# Side-chain replacements in a minibinder for a MarR-type protein

The surface covered by this binder was mostly helical, with patches of leucine and phenylalanine interspersed with arginines and bordered by loops. It belongs to a bacterial helix-turn-helix MarR-type domain-containing protein. The binder had 70 residues and was built around two helices.

Target sequence: MAARRPLSKPQYEDLAAFRLRLRQFLRFSENAALAAGVTAQQYQALLVIKGFPGRDHVTIGELADRLLIRHHSAVGLTDRLVLENLVERCASEGDRRQVHVRLTARGERILAGLVATHREELRLAGPELRSLIQQVNLGETRAED

Starting binder: MSENEEEIEILEELAMALWELYQELEFEYFIIGANNDEASEEEFEELRSLIETVRRLYRAVQERLEELEA

Modelled complex:
């Protein structure tokens, strides 16, 4: 197989510009979450639980999978969310000794406010991110002289 | 640090950030589409376009990482 071509300077510059704007958006998101009294990871957990396809509750395993964290980390995260009254554990019906997690009314209100805040920011950041990302090219296989 | 190691580090950080952005955008798109009749069709389409573009870049980053780590 031919040697992998390193990124050119212009490719590096385009990637860096997009990466910077993306990090600025993620920092905005982190600050918004903190202003609402939650960490960025807690905010992401609320998103996952509320947006889970077909239901409004998840198992701890499903939460871990969606957040790309280990199961025991999702257990600890769930414990903190319960302690802060953002989620509640509920028993699964039927065969279940599985613990399911759903948002509380407080968790719903915090999530709704953050979603609205993010939507406003995305009206500006979204077009900027899209414009920058469209310039990024990592997929060239060879020059087409 | 070699050029490959530097590029791998940058791409790994980018992949994590893209994944977080993707989850945010997917949720916003779903909520706006499901229950918000105040959103314009332009806002809805701009969000869908951004989601698609982020997904493609995420895939490209993963493919590049596989190539560099092979």
């Amino acid at each position: 197989m031919a040697a992998r071509r390193p990124l050119s300077k212009p490719q590096y510059e385009d990637l860096a510009a997009f990466r910077l704007r993306l990090r600025q958006f993620l920092r905005f998101s982190e600050n918004a979450a903190l202003a609402a009294g939650v960490t960025a990871q807690q905010y992401q957990a609320l998103l996952v639980i509320k947006g889970f396809p077909g239901r409004d509750h998840v198992t701890i395993g499903e939460l871990a999978d969606r957040l790309l964290i280990r199961h025991h980390s999702a257990v600890g995260l769930t414990d903190r969310l319960v302690l802060e009254n953002l989620v509640e554990r509920c028993a699964s019906e039927g065969d279940r000794r599985q613990v399911h997690v759903r948002l509380t009314a407080r968790g719903e209100r915090i999530l709704a406010g953050l979603v609205a805040t993010h939507r406003e920011e995305l009206r500006l950041a979204g077009p900027e991110l899209r414009s920058l990302i469209q310039q990024v090219n990592l997929g060239e296989t060879r020059a087409e002289d | 640090m070699s050029e490959n190691e530097e590029e791998i580090e940058i791409l790994e950080e980018l992949a994590m950030a893209l994944w977080e952005l993707y989850q945010e955008l997917e949720f916003e798109y779903f909520i706006i589409g499901a229950n918000n009749d105040e959103a314009s069709e332009e806002e809805f389409e701009e969000l869908r376009s951004l989601i698609e573009t982020v997904r493609r870049l995420y895939r490209a980053v993963q493919e590049r990482l596989e190539e560099l780590e092979a």

All structures and outcomes here were computed, and none was tested in an experiment. Each step modified the best design so far and was compared with it.

## Step 1: L14K and F27E

With L14K and F27E, the design ranked far lower and was discarded. In the binder's first helix, Leu14 had rested on target Leu15 and Phe18, and Phe27 on a patch including target Leu47, Leu111 and Val115. The variant could not be placed reliably on the target. Burying a charge costs it its surrounding water, so either replacement could have been responsible.

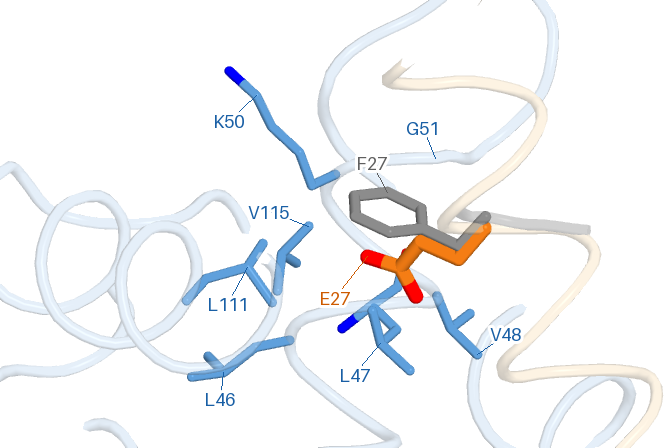
F27E laid onto the earlier pose near target Leu47, Leu111 and Val115, with the old side chain gray, the new one orange and target residues blue. These views use one predicted model apiece and draw its polar contacts as dashes; the description keeps to bonds found in a majority of the models.

## Step 2: E28Y and R64E

The modelled interface deteriorated with E28Y and R64E, so the starting design stayed. Binder Tyr28 added target Val115 and His118 to the glutamate's contacts with Arg119 and Leu122. In the second helix, however, Glu64 lost the arginine's hydrogen bond to the backbone of target Arg5 and its contact with Leu7. Binder Gln23 and Glu24 also lost hydrogen bonds, and these losses together may have outweighed the tyrosine's reach.

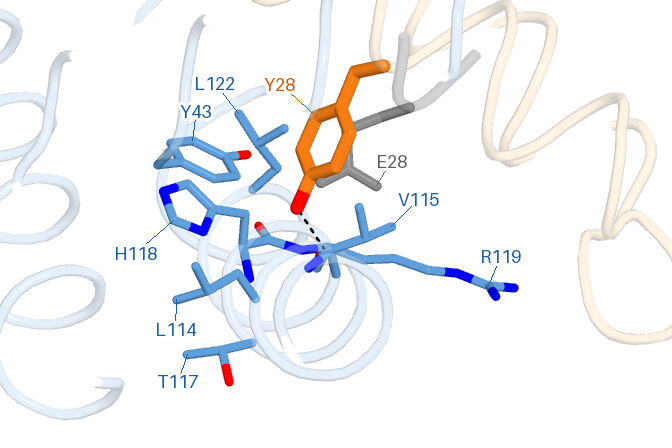
E28Y with target Val115, His118, Arg119 and Leu122.

## Step 3: E28I and T53A

E28I and T53A were expected to enhance affinity greatly, and both were carried forward. Binder Ile28 lay against target His118 instead of Arg119 and Leu122, while binder Glu24 gained a hydrogen bond to that histidine. Binder Ala53 kept the threonine's contact with target Ile133. Removing polar groups from largely nonpolar surroundings plausibly helped, although neither replacement was tried alone.

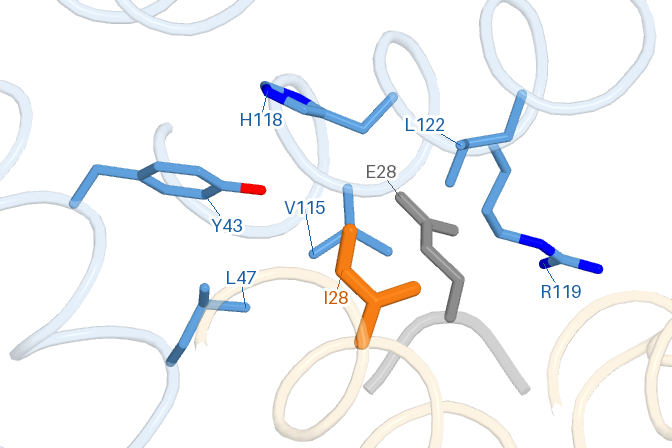
E28I with target Val115, His118, Arg119 and Leu122.

## Step 4: E7W and E13W

E7W and E13W left the ranking about level and were not kept. Binder Trp7 exchanged a hydrogen bond with target Tyr12 for contact with Leu15. Binder Trp13 lay on target Arg19, Leu22 and Arg23, where the glutamate had formed salt bridges with the arginines. The added packing may simply have offset the lost polar bonds.

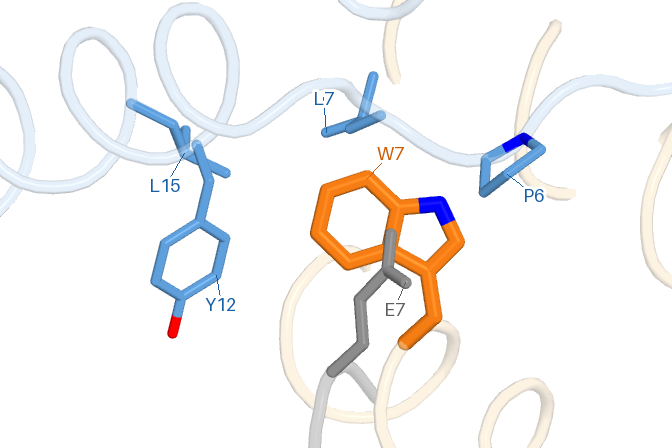
E7W with target Leu7, Tyr12 and Leu15.

## Step 5: A17V, L18I and W19L

The combination of A17V, L18I and W19L made little difference and was set aside. Binder Val17 touched target Leu22 as the alanine had, while Ile18 held target Phe18 but lost Leu22. Binder Leu19 lost the tryptophan's contact with target Leu68. New packing by binder Ile10 and Leu14 perhaps compensated.

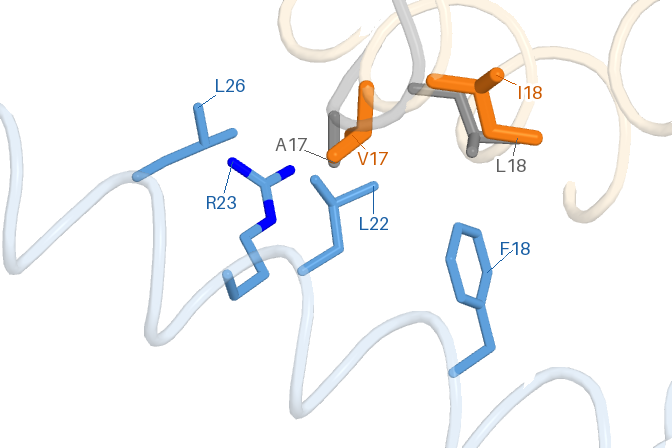
A17V and L18I with target Phe18, Leu22 and Leu26.

## Step 6: A17N and E67A

With A17N and E67A, the design ranked higher and became the best design so far. Binder Asn17, longer than alanine, reached target Leu26 as well as Leu22, so its apparent contribution was packing despite its polar amide. At binder position 67, a backbone hydrogen bond to target Arg4 disappeared, while binder Arg64 gained one to the backbone of target Leu138. Either end of the interface could have supplied the gain.

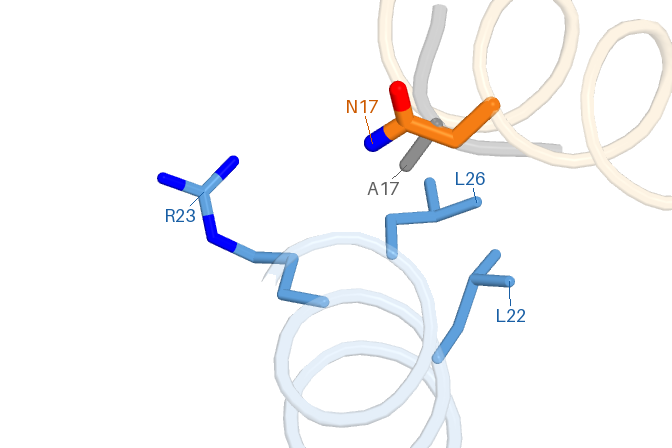
A17N with target Leu22, Arg23 and Leu26.

## Step 7: E20K and A70S

E20K and A70S had no appreciable effect on the ranking and were dropped. Binder Lys20 leaned on target Leu26 just as the glutamate had, suggesting that this contact used the carbon stem of the side chain rather than its charge. Binder residue 70 made no lasting contact in either form.

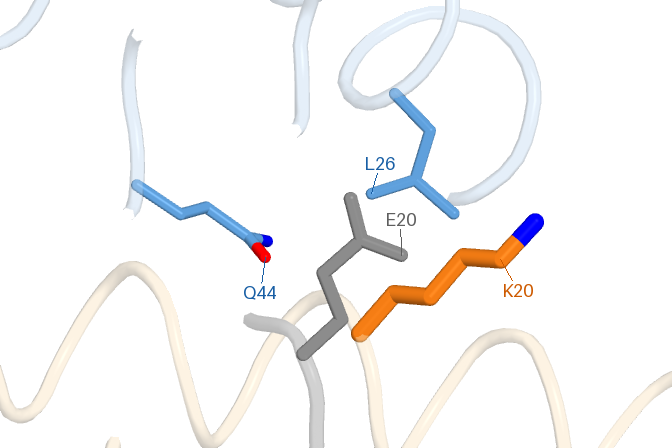
E20K with target Leu26 and Gln44.

## Step 8: D37E, V54K and A60R

D37E, V54K and A60R were expected to reduce affinity sharply and were discarded. Asp37, in a binder loop, had formed a salt bridge with target Arg119, while binder Val54 and Ala60 had only grazed target Ile133 and Leu138. No dependable arrangement emerged for the variant. A lysine replacing the nonpolar valine might have disturbed the binder's own packing, but the contacts did not identify a cause.

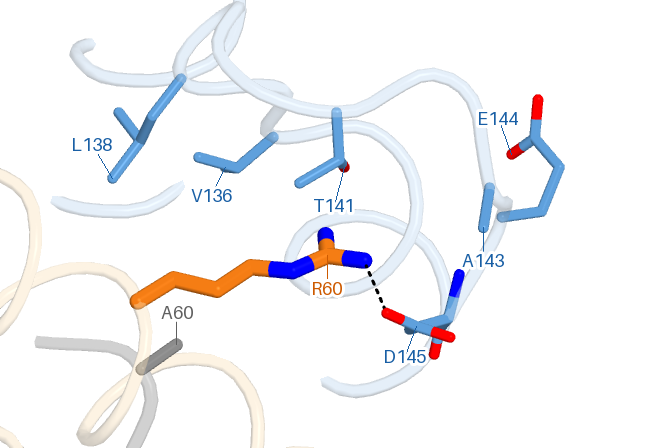
A60R with target Val136, Leu138 and Thr141.

## Step 9: D37W and R56L

The design ranked much the same with D37W and R56L, and neither was retained. Binder Trp37 traded the salt bridge to target Arg119 for packing across Ala112, Val115 and Arg119, so that charge pair seemed replaceable. Binder position 56 had no persistent target contact before or after.

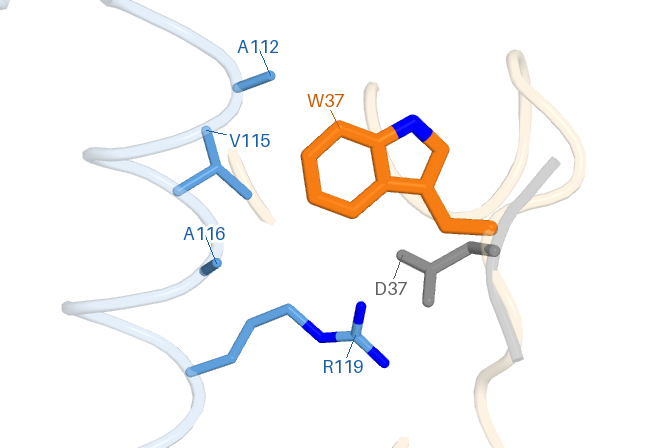
D37W with target Ala112, Val115 and Arg119.

## Step 10: Q23N, E24I and A60R

The modelled interface improved with Q23N, E24I and A60R, giving a new best design so far. Binder Gln23 had only brushed target Arg66, whereas the shorter Asn23 hydrogen-bonded to its backbone and side chain, and binder Glu26 gained a salt bridge to it. Binder Ile24 gave up the glutamate's hydrogen bonds to target Ser29, Tyr43 and His118 and settled against Phe25 and Leu47. Such polar bonds may barely repay the cost of burying a carboxylate.

Binder Arg60 formed a salt bridge with target Glu140 and a hydrogen bond to the backbone of Val136. Credit could not be divided among the replacements, but A60R was evidently tolerable here, shifting suspicion for step 8 toward its companions.

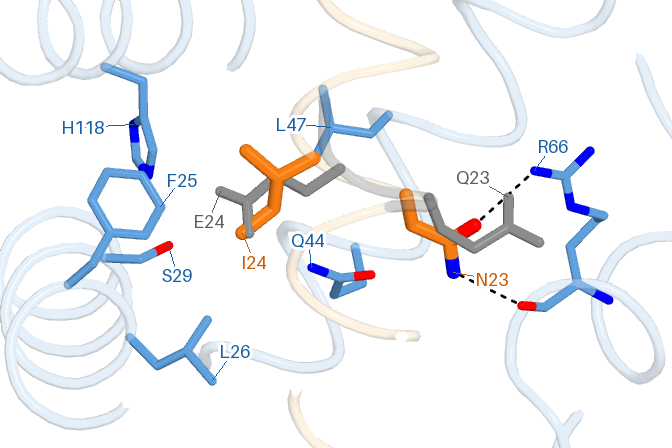
E24I and Q23N with target Phe25, Leu47 and Arg66.

## Step 11: S2T, L21F and A34G

S2T, L21F and A34G brought no clear change and were not adopted. Binder Phe21 kept the leucine's contacts with target Leu22 and Phe25 and extended to Leu122 and Leu129, while binder positions 2 and 34 stayed unengaged. There seemed to be room for a ring, without an evident reward.

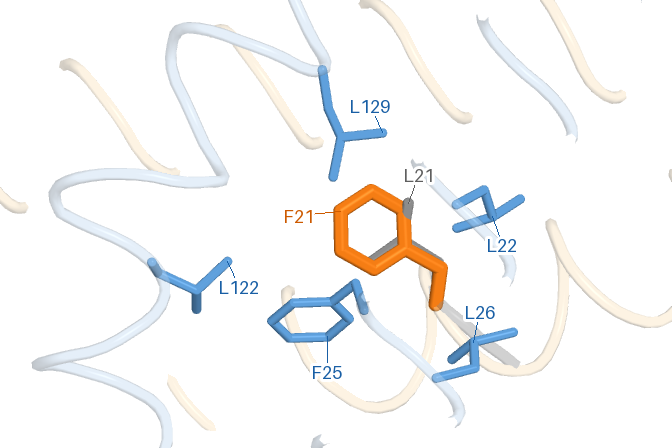
L21F with target Leu22, Phe25, Leu122 and Leu129.

## Step 12: I31F, R64K and A67L

With I31F, R64K and A67L, the ranking held steady, and the best design so far remained. Binder Phe31 contacted target Ala112 and Val115 instead of Lys50 and Gly51. Binder Lys64 kept only the arginine's hydrogen bond to the backbone of target Leu138, and Leu67 scarcely reached target Arg4. Binder Asn23 lost its bonds to target Arg66, though new packing by binder Glu20 and Ile24 may have balanced this.

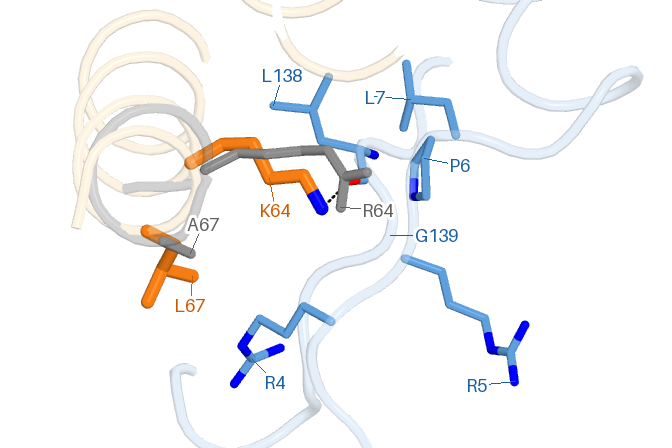
R64K and A67L with target Arg4, Arg5, Leu7 and Leu138.

## Step 13: W19L, F27L and L68Q

W19L, F27L and L68Q were expected to reduce affinity and were rejected. Binder Leu27 retained target Leu47 but lost the ring's contacts with Val48, Gly51 and Arg66. Binder Leu19 lost target Arg66 and Leu68, and Asn23 also let go of Arg66, while binder Gln68 moved closer to target Arg4. W19L had been tolerated in step 5, which pointed toward F27L, although the tryptophan had since gained a hydrogen bond and might have mattered more.

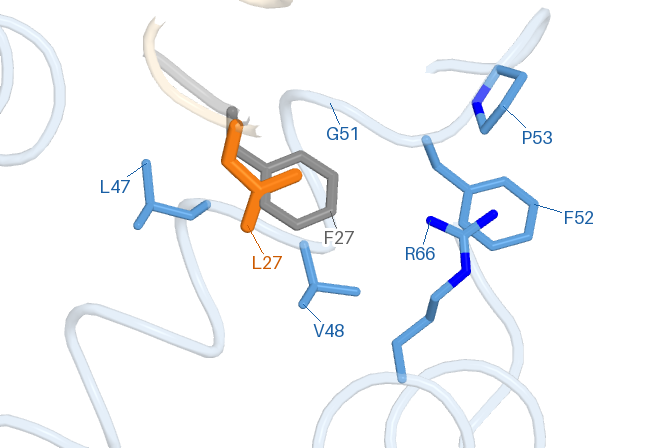
F27L with target Leu47, Val48, Gly51 and Arg66.

## Step 14: S49V and R64W

S49V and R64W gave a comparable ranking and were left behind. Binder Val49 sat more closely against target Arg130 than the serine had. Binder Trp64 exchanged hydrogen bonds to the backbones of target Arg5 and Leu138 for packing on Leu7 and Leu15. A positive charge therefore seemed optional at this position.

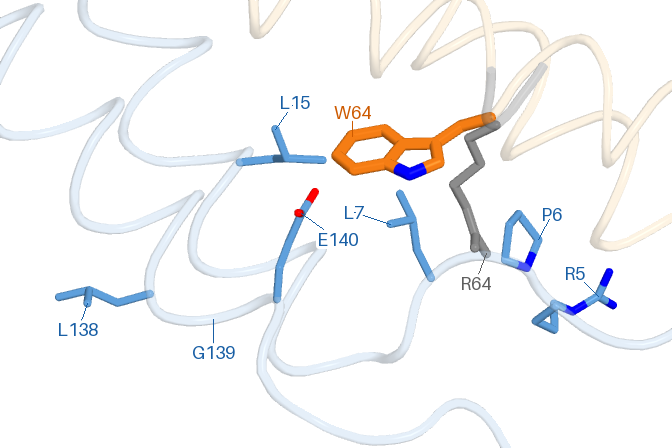
R64W with target Arg5, Leu7, Leu15 and Leu138.

## Step 15: L14M, F27H and E46P

The modelled interface deteriorated severely with L14M, F27H and E46P, and none was kept. Binder Met14 lost the leucine's contact with target Phe18. Binder His27 hydrogen-bonded to target Tyr43 and still touched Leu47, but left Val48, Gly51 and Arg66. Binder Pro46 lost the salt bridge to target Arg130 and, lacking a backbone NH, may have distorted the second helix. Any of these could have contributed.

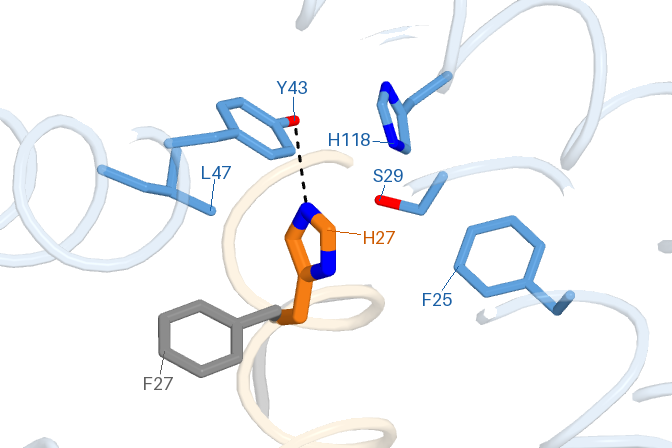
F27H, with the old binder laid onto the new pose, near target Phe25, Tyr43 and Leu47.

## Step 16: F30K and A67E

F30K and A67E left the ranking essentially unchanged and were not carried on. Binder Lys30 only skimmed target Pro53, on which the phenylalanine had rested, and binder Glu67 lost the alanine's contact with target Arg4. Both contacts appeared peripheral, and the return to glutamate hinted that A17N had mattered more in step 6.

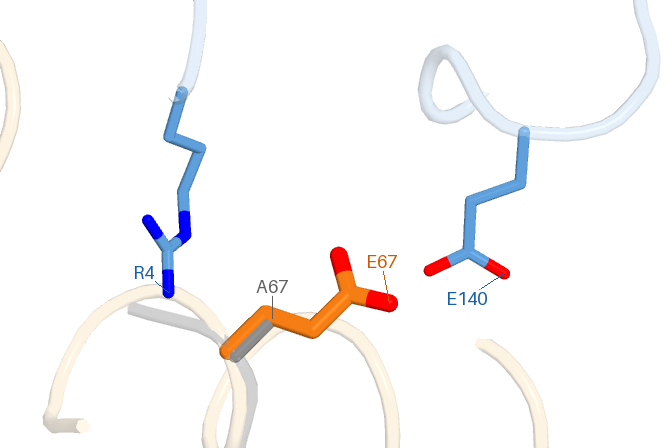
A67E with target Arg4 and Glu140.

## Step 17: E20K and I32V

With E20K and I32V, the design ranked lower and was discarded. Binder Lys20 still touched target Leu26, and the smaller Val32 still touched target Arg119. Elsewhere, binder Asn23 and Glu26 lost their polar bonds to target Arg66. The contacts at the replaced positions did not explain the decline.

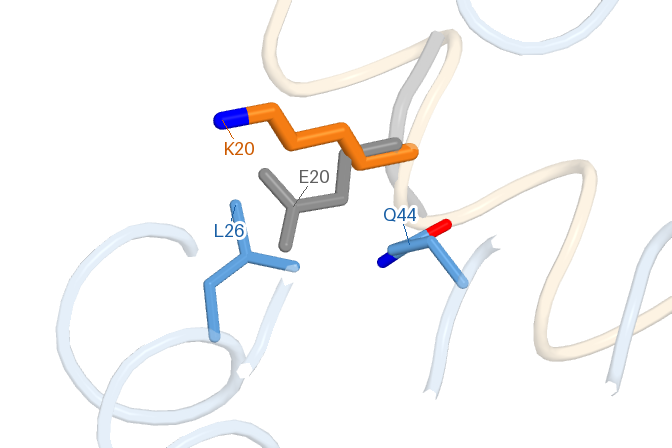
E20K with target Leu26 and Gln44.

## Step 18: E20K and L21F

E20K with L21F ranked about level, leaving the best design so far in place. Binder Lys20 kept target Leu26 and gained a backbone hydrogen bond with target Gln44, while binder Phe21 again reached target Leu122 and Leu129. Since E20K was tolerated here and in step 7, I32V became the likelier cause of the decline in step 17.

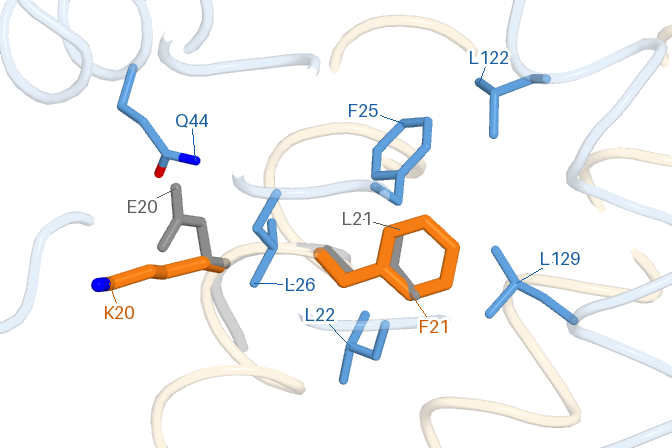
L21F and E20K with target Leu22, Phe25, Leu26, Gln44, Leu122 and Leu129.

## The resulting design

The best design overall came from step 10 and carried A17N, Q23N, E24I, E28I, T53A, A60R and E67A. It ranked far higher than the start, and its interface was predicted with confidence.

Final binder: MSENEEEIEILEELAMNLWELYNILEFIYFIIGANNDEASEEEFEELRSLIEAVRRLYRRVQERLEALEA

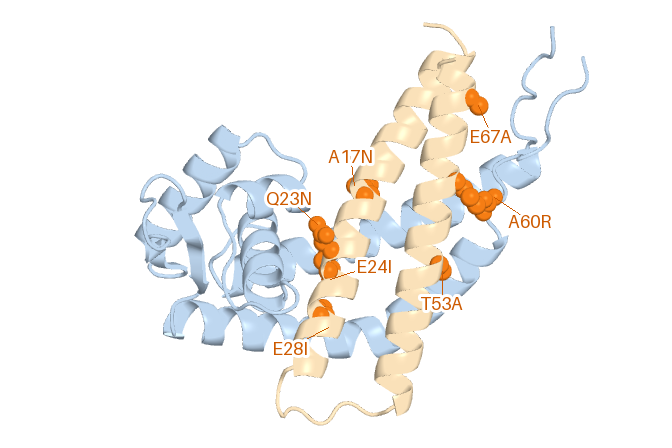
The whole final complex, with the target pale blue, the binder pale orange and side chains that differ from the start as orange spheres.

## What this target wants from a binder

The predictions favored a largely nonpolar face on the first helix. Binder Leu14, Leu18 and Leu21 covered target Phe18, Leu22 and Phe25, with Asn17 reaching Leu26. Isoleucines at binder positions 24 and 28 met target Phe25, Leu47, Val115 and His118, and Phe27 spanned target Leu47, Val48 and Gly51. On the second helix, binder Leu50, Ala53 and Leu57 covered the region around target Leu129 and Ile133.

Around this core, the favored design placed matching polar partners: binder Asn23 and Glu26 for target Arg66, acidic residues at 13, 43 and 46 for other target arginines, and Arg60 for target Glu140. Binder positions 20, 37, 64 and 67 accepted varied chemistry, and extra aromatic bulk generally brought no predicted gain.

The predictions argued against replacing binder Leu14 or Phe27, shortening Ile32, or introducing lysine at 54, proline at 46, or Tyr28 together with Glu64. Each warning came from combined replacements, so individual blame remained an inference.